Side-chain swaps in a minibinder against a carrier domain-containing protein

The target, a carrier domain-containing protein from Gammaproteobacteria: MSFERIIKEQIDELTDFDINKLVSDTLIEDIGLASLDFLSIQVNIKRELNIDVDLNALTEVQPRTYGDLLQFFREKYGDCAVSGRP

The starting binder: SREAERRARKSARWRELVKEYENDDELRELIEFVRKVIPQLERKIAAIREELAASGPSPESEARERFYIEELEEAGDLLEMLRAELRERSQ

Here is the predicted structure of the unmutated complex.
């Protein structure tokens, strides 16, 4: 269970971007993800992971790429993936 | 009409989103977020217009401008919807 899966699902739902082409350097502008779409991402992360994403902090960071976005989540909430890995 | 379909989906999401936030403080936080997004969109639009003035017409820059103008319109609509909902809950 991870932020990345939820974010990819939201990109697939909200944009026309081919999520199979998504890489760390992909520009958010090229994805077509609007600033307001992060409200949907927040709701879905709250539903699945019970985490309240701080959208005001996200707005201040101004991520440019998909990798920047994932780094925000990683730094702010850790790898919140519930990992059974040893 | 993918744009129209996307707009319809976003409109439905906004109505559903309001239902997800029954706590007034959560609604106020959403209002604050949308209020911060609006000037950011205005700055992006202004920057694109400066590019067009400096470099002349470009389909890519014109498409980017339309994207942000549409988002700005949606942000305004969402802000008014959130404020109306908050007023309704407070009577």
């Amino acid at each position: 269970m991870s932020f990345e899966r939820i974010i990819k699902e939201q990109i697939d739902e909200l944009t026309d971007f081919d999520i199979n082409k998504l890489v760390s350097d992909t520009l958010i502008e090229d994805i077509g993800l609007a600033s307001l779409d992060f409200l949907s991402i927040q709701v879905n992360i709250k539903r699945e992971l019970n985490i309240d994403v701080d959208l005001n902090a996200l707005t201040e960071v101004q991520p440019r790429t998909y990798g920047d976005l994932l780094q925000f989540f990683r730094e702010k909430y850790g790898d919140c993936a519930v990992s059974g890995r040893p | 009409s993918r744009e129209a379909e996307r707009r319809a989906r976003k409109s439905a999401r906004w109505r559903e989103l309001v239902k997800e936030y029954e706590n007034d403080d959560e609604l106020r936080e959403l209002i604050e977020f949308v209020r911060k997004v609006i000037p950011q969109l205005e700055r992006k639009i202004a920057a694109i217009r400066e590019e067009l003035a400096a470099s002349g017409p470009s389909p890519e820059s014109e498409a980017r401008e339309r994207f942000y103008i549409e988002e700005l319109e949606e942000a305004g609509d969402l802000l008014e919807m959130l404020r109306a909902e908050l007023r309704e809950r407070s009577q």

Every structure and outcome here is a computed prediction, untested by experiment.

Take a binder with R to Q at position 2 and E to R at position 60: better, worse or equivalent? Better, the prediction says. On the first helix, Q2 gives up arginine's salt bridge to target D16. On the third, position 60 has no lasting contact before or after, while binder E74 now rests against target L36. These contacts do not readily explain the gain. Both swaps carry forward into the best design so far.

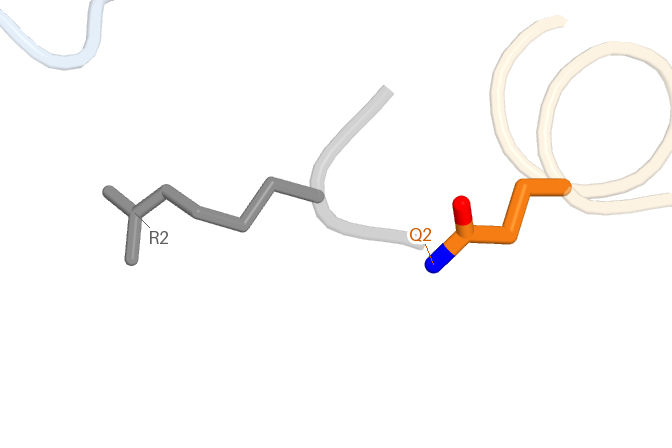
R to Q at position 2, with the old side chain gray and the new one orange; target residues, blue in close-ups, are too distant to appear. These views use one predicted model apiece and draw its polar contacts as dashes; the text follows the consensus of the predictions, so the two can differ.

Suppose we introduce E to D at position 26 and Y to K at position 68. What happens to binding? It is predicted to decrease. The shorter D26, on the second helix, loses a salt bridge to target K46. Binder Y68 both lay against target E29 and hydrogen-bonded to it, whereas lysine only grazes it. An opposite charge seems a poor substitute for a well-placed ring, though either swap could be responsible.

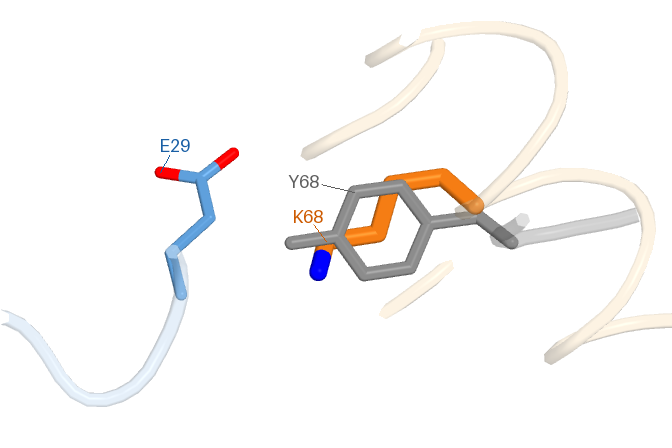
Y to K at position 68, beside target E29.

Do L to M at position 17 and E to Y at position 74 weaken the binder's hold? Yes, the modelled hold is reduced. Methionine keeps leucine's contact with target V43 but loses target S40, and tyrosine hardly reaches target L36, which the glutamate lay against. Binder V34 and V37 pick up L36, apparently without making up the difference.

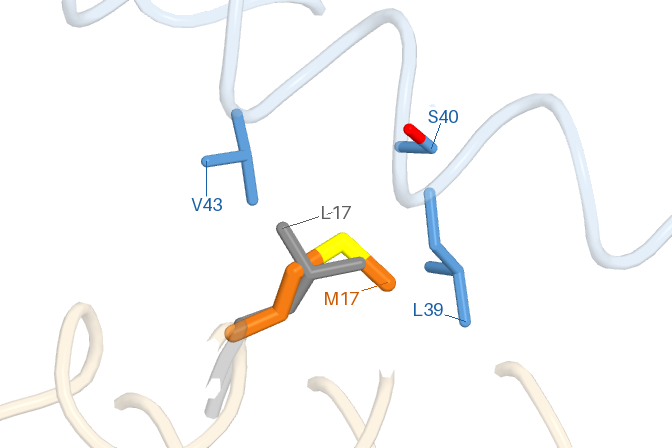
L to M at position 17, with target L39, S40 and V43.

How does a mutant with E to L at position 26 and E to I at position 71 compare? It is predicted to be far worse. No reliable bound arrangement emerges, so we can only consider what was removed. Binder E26 paired with target K46, and binder E71 accepted hydrogen bonds from the backbone of target S35 and L36. Those residues lie near the start of a helix, where exposed backbone NH groups welcome a carboxylate. Isoleucine cannot play that part.

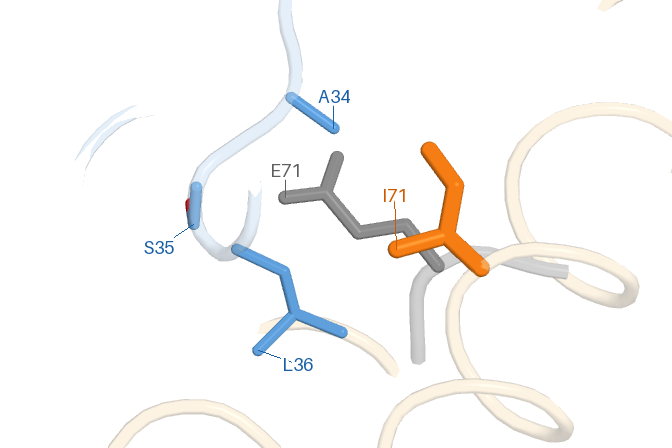
E to I at position 71, with target A34, S35 and L36.

What follows from E to K at position 71 and L to G at position 78? Predicted binding falls sharply. Lysine still touches target A34 but makes neither backbone hydrogen bond, and a positive charge is ill suited to the start of a helix. Glycine gives up most of leucine's contact with target L36 and may also loosen the binder's third helix.

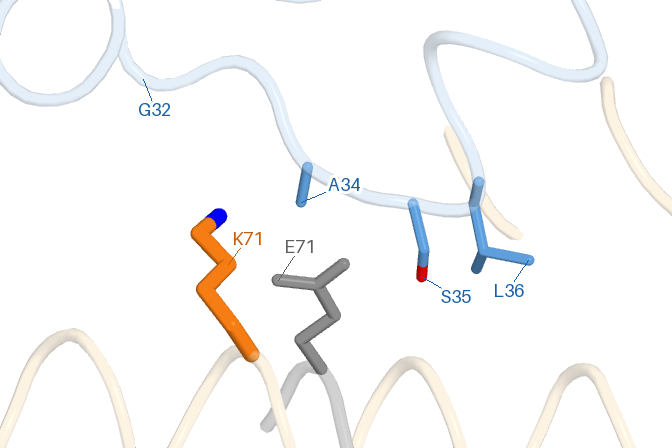
E to K at position 71, with target G32, A34, S35 and L36.

Would E to A at position 29 and E to P at position 74 loosen the grip? No, the predicted grip is about the same. Binder E29 only brushed target N56, and with alanine there, the backbones of binder residues 29 and 33 hydrogen-bond to it. Proline loses the contact with target L36. Gain and loss may cancel, and the best design so far stays as it is.

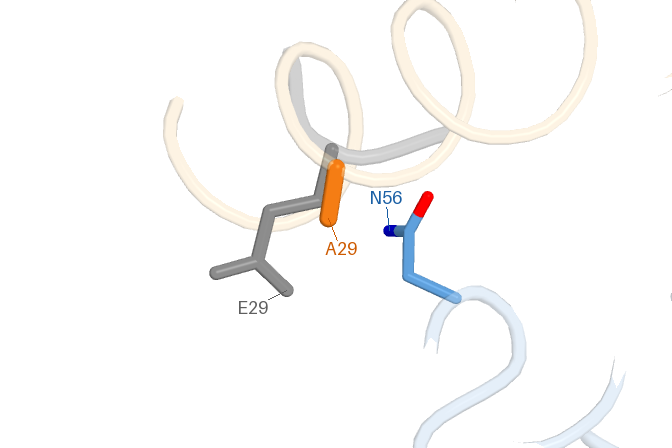
E to A at position 29, beside target N56.

Weigh up E to K at position 20 with F to M at position 67: better, worse or level? Worse, by prediction. In a binder loop, lysine forfeits glutamate's salt bridge to target R47. Methionine leaves the spot on target G32 and A34 that the flat phenylalanine ring covered. Nearby, binder E71 loses its hydrogen bonds to the target backbone, so the ring may help seat it.

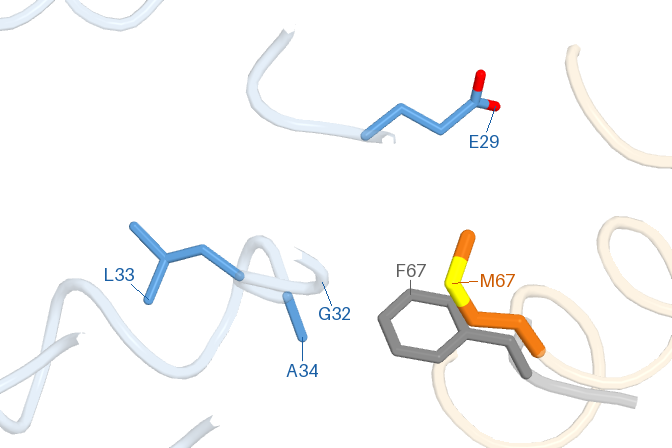
F to M at position 67, with target E29, G32, L33 and A34.

Say we make R to Q at position 64 and F to R at position 67. Where does binding go? Down, in the model. Neither new side chain keeps a stable contact. The salt bridge from binder R64 to target E29 disappears along with the ring's cover of target G32 and A34, and the arginine at 67 replaces neither.

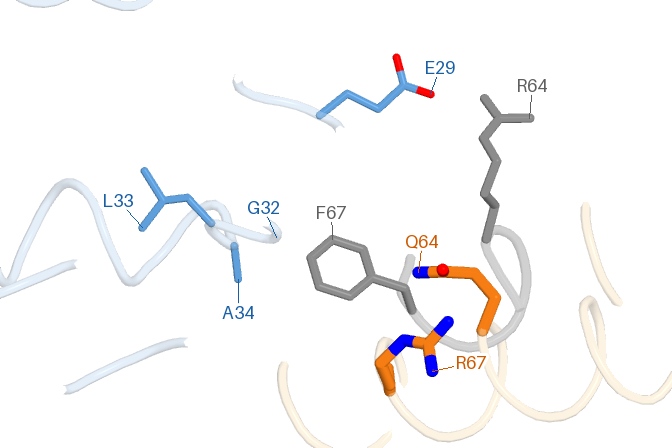
F to R at position 67 and R to Q at position 64, with target E29, G32, L33 and A34.

Does the hold suffer with E to R at position 20 and R to N at position 64? Yes, the computed hold is greatly reduced. Binder R20 sets a positive charge beside target R47, probably turning attraction into repulsion. Binder N64 hydrogen-bonds to target E29 but cannot form a salt bridge, and binder Y68 loses its own hydrogen bond to that glutamate.

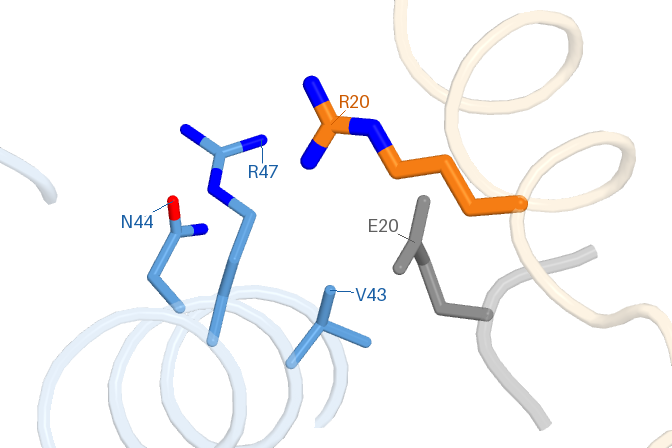
E to R at position 20, with target V43, N44 and R47.

Now judge E to R at position 20 paired with K to T at position 36. Is this mutant better, worse or equivalent? It is predicted to be worse. Again the arginine lies against the like charge of target R47. Threonine, much shorter than lysine, loses the hydrogen bond to target N56 and only skims target T59. Every positive residue tried at position 20 has accompanied a decline, though always alongside another swap.

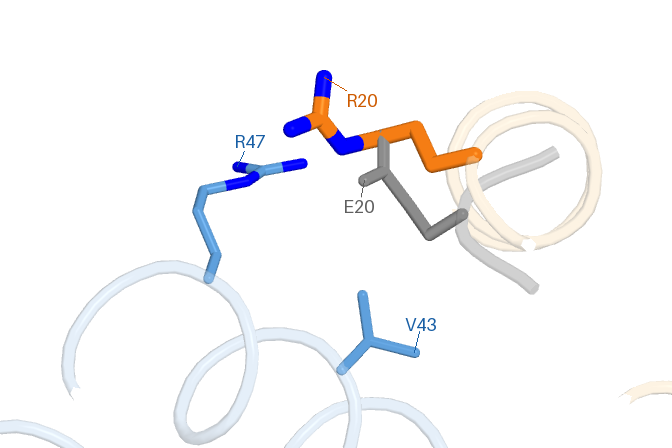
E to R at position 20, with target V43 and R47.

What happens if we bring in W to L at position 14 and E to S at position 29? Predicted binding increases. Leucine keeps tryptophan's contact with target L36 and lets go of target L39, which binder L17 now touches. Serine hydrogen-bonds to target N56 through both side chain and backbone, and the backbone of binder F33 joins in. Smaller residues may let the surfaces settle together, even though binder E71 and E74 lose contacts with L36. This mutant becomes the best design so far.

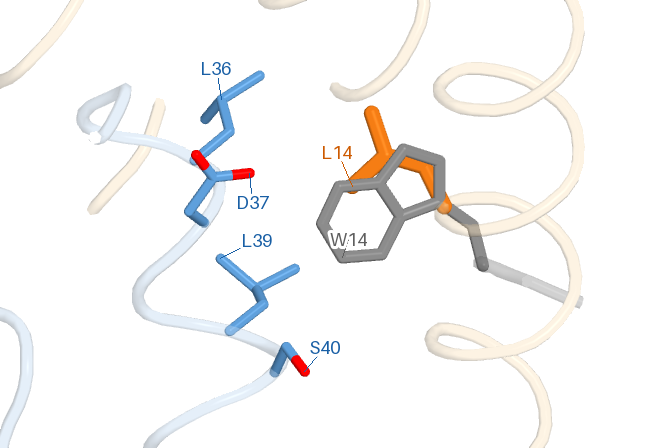
W to L at position 14, with target L36, D37, L39 and S40.

Is the hold weakened by S to F at position 29 and L to Y at position 30? Yes, and the predicted loss is large. Phenylalanine gives up the hydrogen bonds to target N56. Tyrosine keeps target L39 and adds target Q42 and V43, but binder L14, E20 and Y21 all lose contacts. Two adjacent rings may be prying the first helix away.

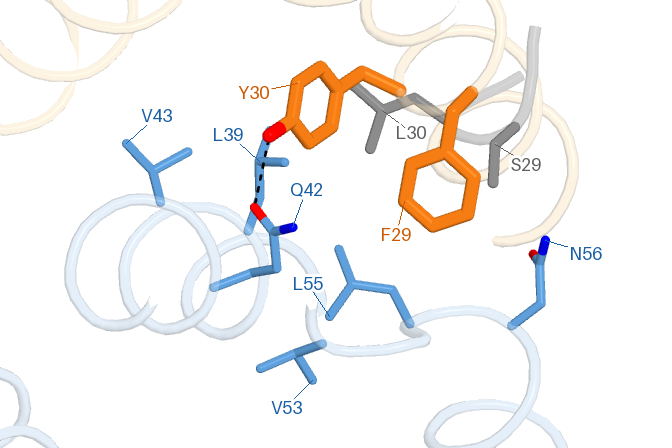
L to Y at position 30 and S to F at position 29, with target L39, Q42, V43, V53, L55 and N56.

Consider R to Q at position 13 with F to W at position 33: a gain, a loss or a draw? The prediction is a draw. Glutamine drops the salt bridge to target E13. Tryptophan stays on the hydrophobic target L39 and L55, spreads to target S35 and L36, and hydrogen-bonds to target T59, while binder L14 and V37 lose their contacts. There seems to be room for a larger ring, but this pair is not kept.

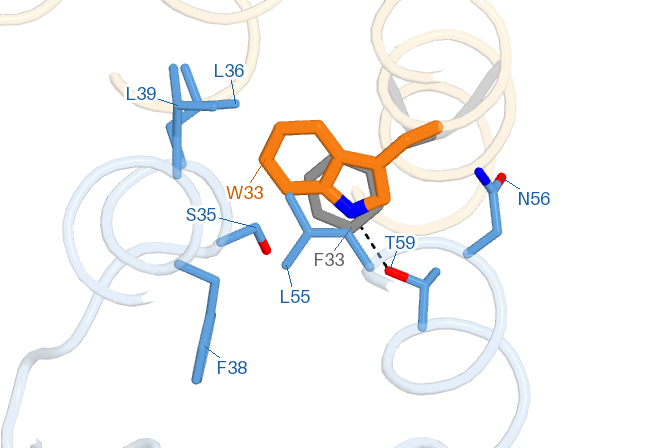
F to W at position 33, with target S35, L36, F38, L39, L55, N56 and T59.

Suppose we put in S to R at position 29 and F to Y at position 33. How does binding respond? In the model it stays put. Arginine retains the backbone hydrogen bond to target N56, so position 29 need not be small. Tyrosine preserves the ring's packing and hydrogen-bonds to the backbone of target S35, while binder Q40 loses its bond to target Q62. Neither swap carries forward.

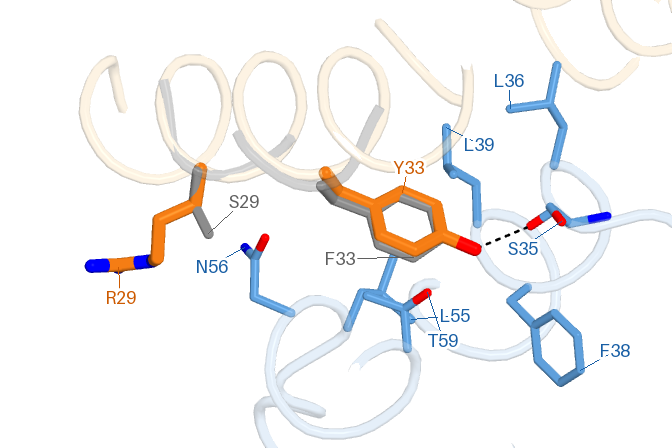
F to Y at position 33 and S to R at position 29, with target S35, L36, F38, L39, L55, N56 and T59.

Do K to E at position 36 and F to V at position 67 cost the binder any grip? Yes, a great deal, by prediction. Binder K36 hydrogen-bonded to target N56, lay along target T59 and formed a salt bridge with target E60. Glutamate keeps almost none of this and brings the same charge as E60. Valine appears too short to reach target G32 and A34.

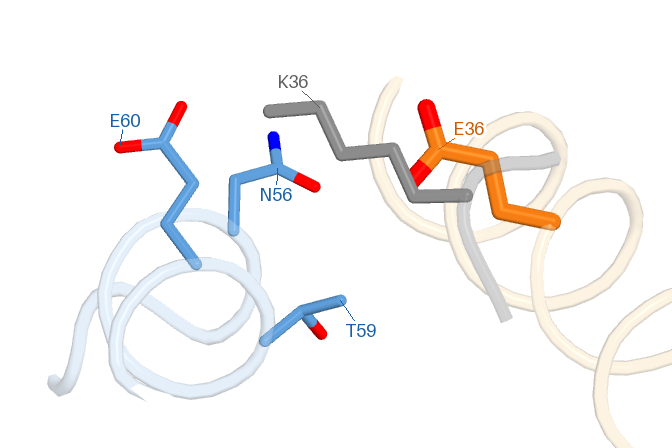
K to E at position 36, with target N56, T59 and E60.

How should we rate E to D at both position 32 and position 71? As equivalent, in the prediction. Binder D32 largely withdraws from target N56, and the salt bridges from binder K10 and R13 lapse. But D71 keeps the hydrogen bond to the backbone of target S35 and adds one to its side chain. Unlike isoleucine or lysine, aspartate preserves the carboxylate, which is probably what matters. The best design so far is unchanged.

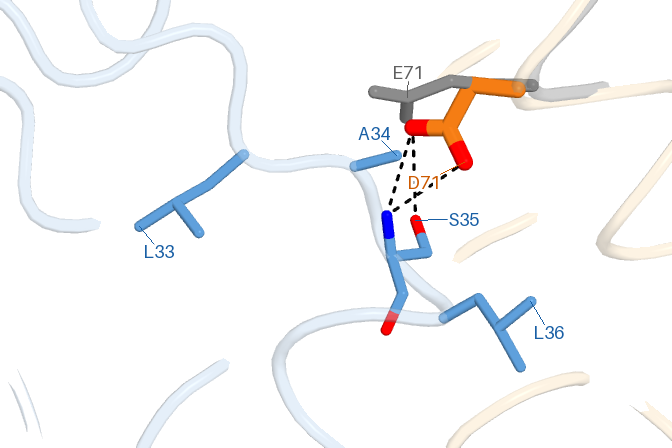
E to D at position 71, with target L33, A34, S35 and L36.

What becomes of binding with L to R at position 30 and E to L at position 62? It is predicted to increase. Arginine lies against target L39 as leucine did, presumably using its hydrocarbon stem, and position 62 has no lasting target contact either way. Binder E71 and E74 regain their contacts with target L36, while binder E20 and Y21 lose some of theirs. The benefit may come from a small shift in seating. Both swaps join the best design so far.

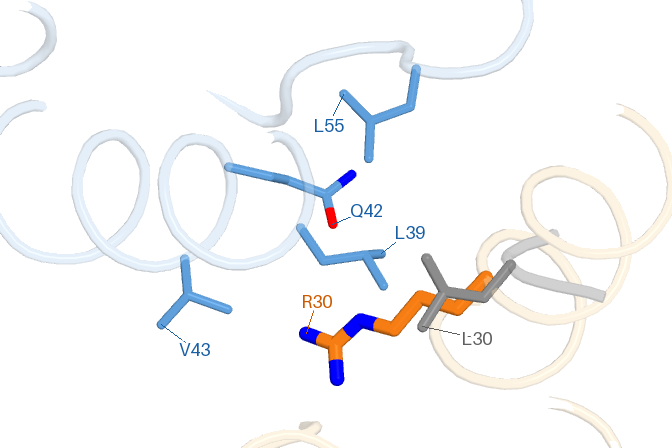
L to R at position 30, with target L39, Q42, V43 and L55.

Would Q to R at position 2 and L to I at position 17 reduce the hold? Yes, the modelled hold weakens. The restored arginine finds no stable partner. Isoleucine, branching nearer the backbone, keeps target S40 and V43 but misses target L39, and binder L14 slips off target L36. A new salt bridge from binder R30 to target D52 apparently does not compensate.

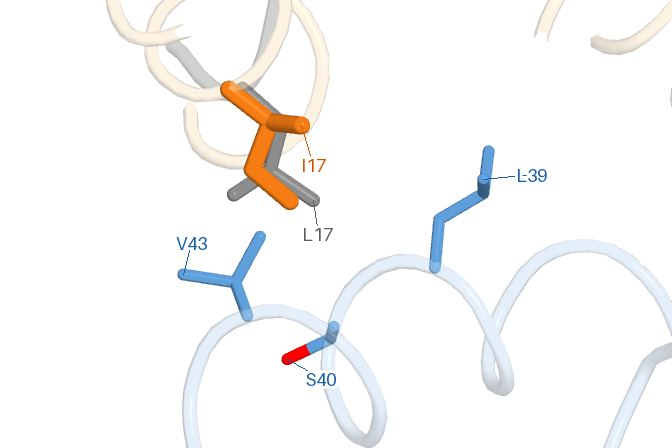
L to I at position 17, with target L39, S40 and V43.

The best design overall, predicted to be far better than the start, therefore carries Q2, L14, S29, R30, R60 and L62: SQEAERRARKSARLRELVKEYENDDELRSRIEFVRKVIPQLERKIAAIREELAASGPSPRSLARERFYIEELEEAGDLLEMLRAELRERSQ

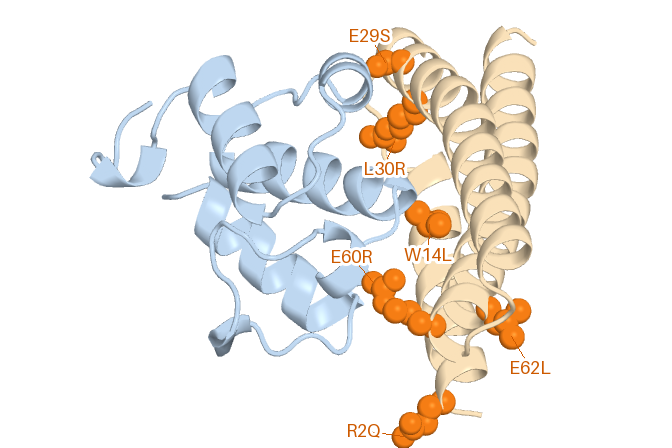
The final complex, with the target pale blue, the binder pale orange and the side chains changed from the start as orange spheres.

So what does this target want? Since swaps came in pairs, individual preferences remain inferences. The predictions favor covering target L36, L39, V43 and L55, with leucine at binder positions 14 and 17, an aromatic ring at 33, and a hydrocarbon stem at 30. They favor a carboxylate at binder position 71 facing the backbone around target S35, with phenylalanine at 67 over target A34. Near target N56, they favor a residue at 29 that preserves the backbone hydrogen bond, such as serine.

Around that center, the predictions favor matching charges: binder K36 for target E60, and binder R64, beside Y68, for target E29. In the final model, binder R60 also pairs with target E29 and D30. They disfavor a positive residue at binder position 20 near target R47, a negative one at 36, losing the acid at 71 or the ring at 67, and placing rings at 29 and 30 together.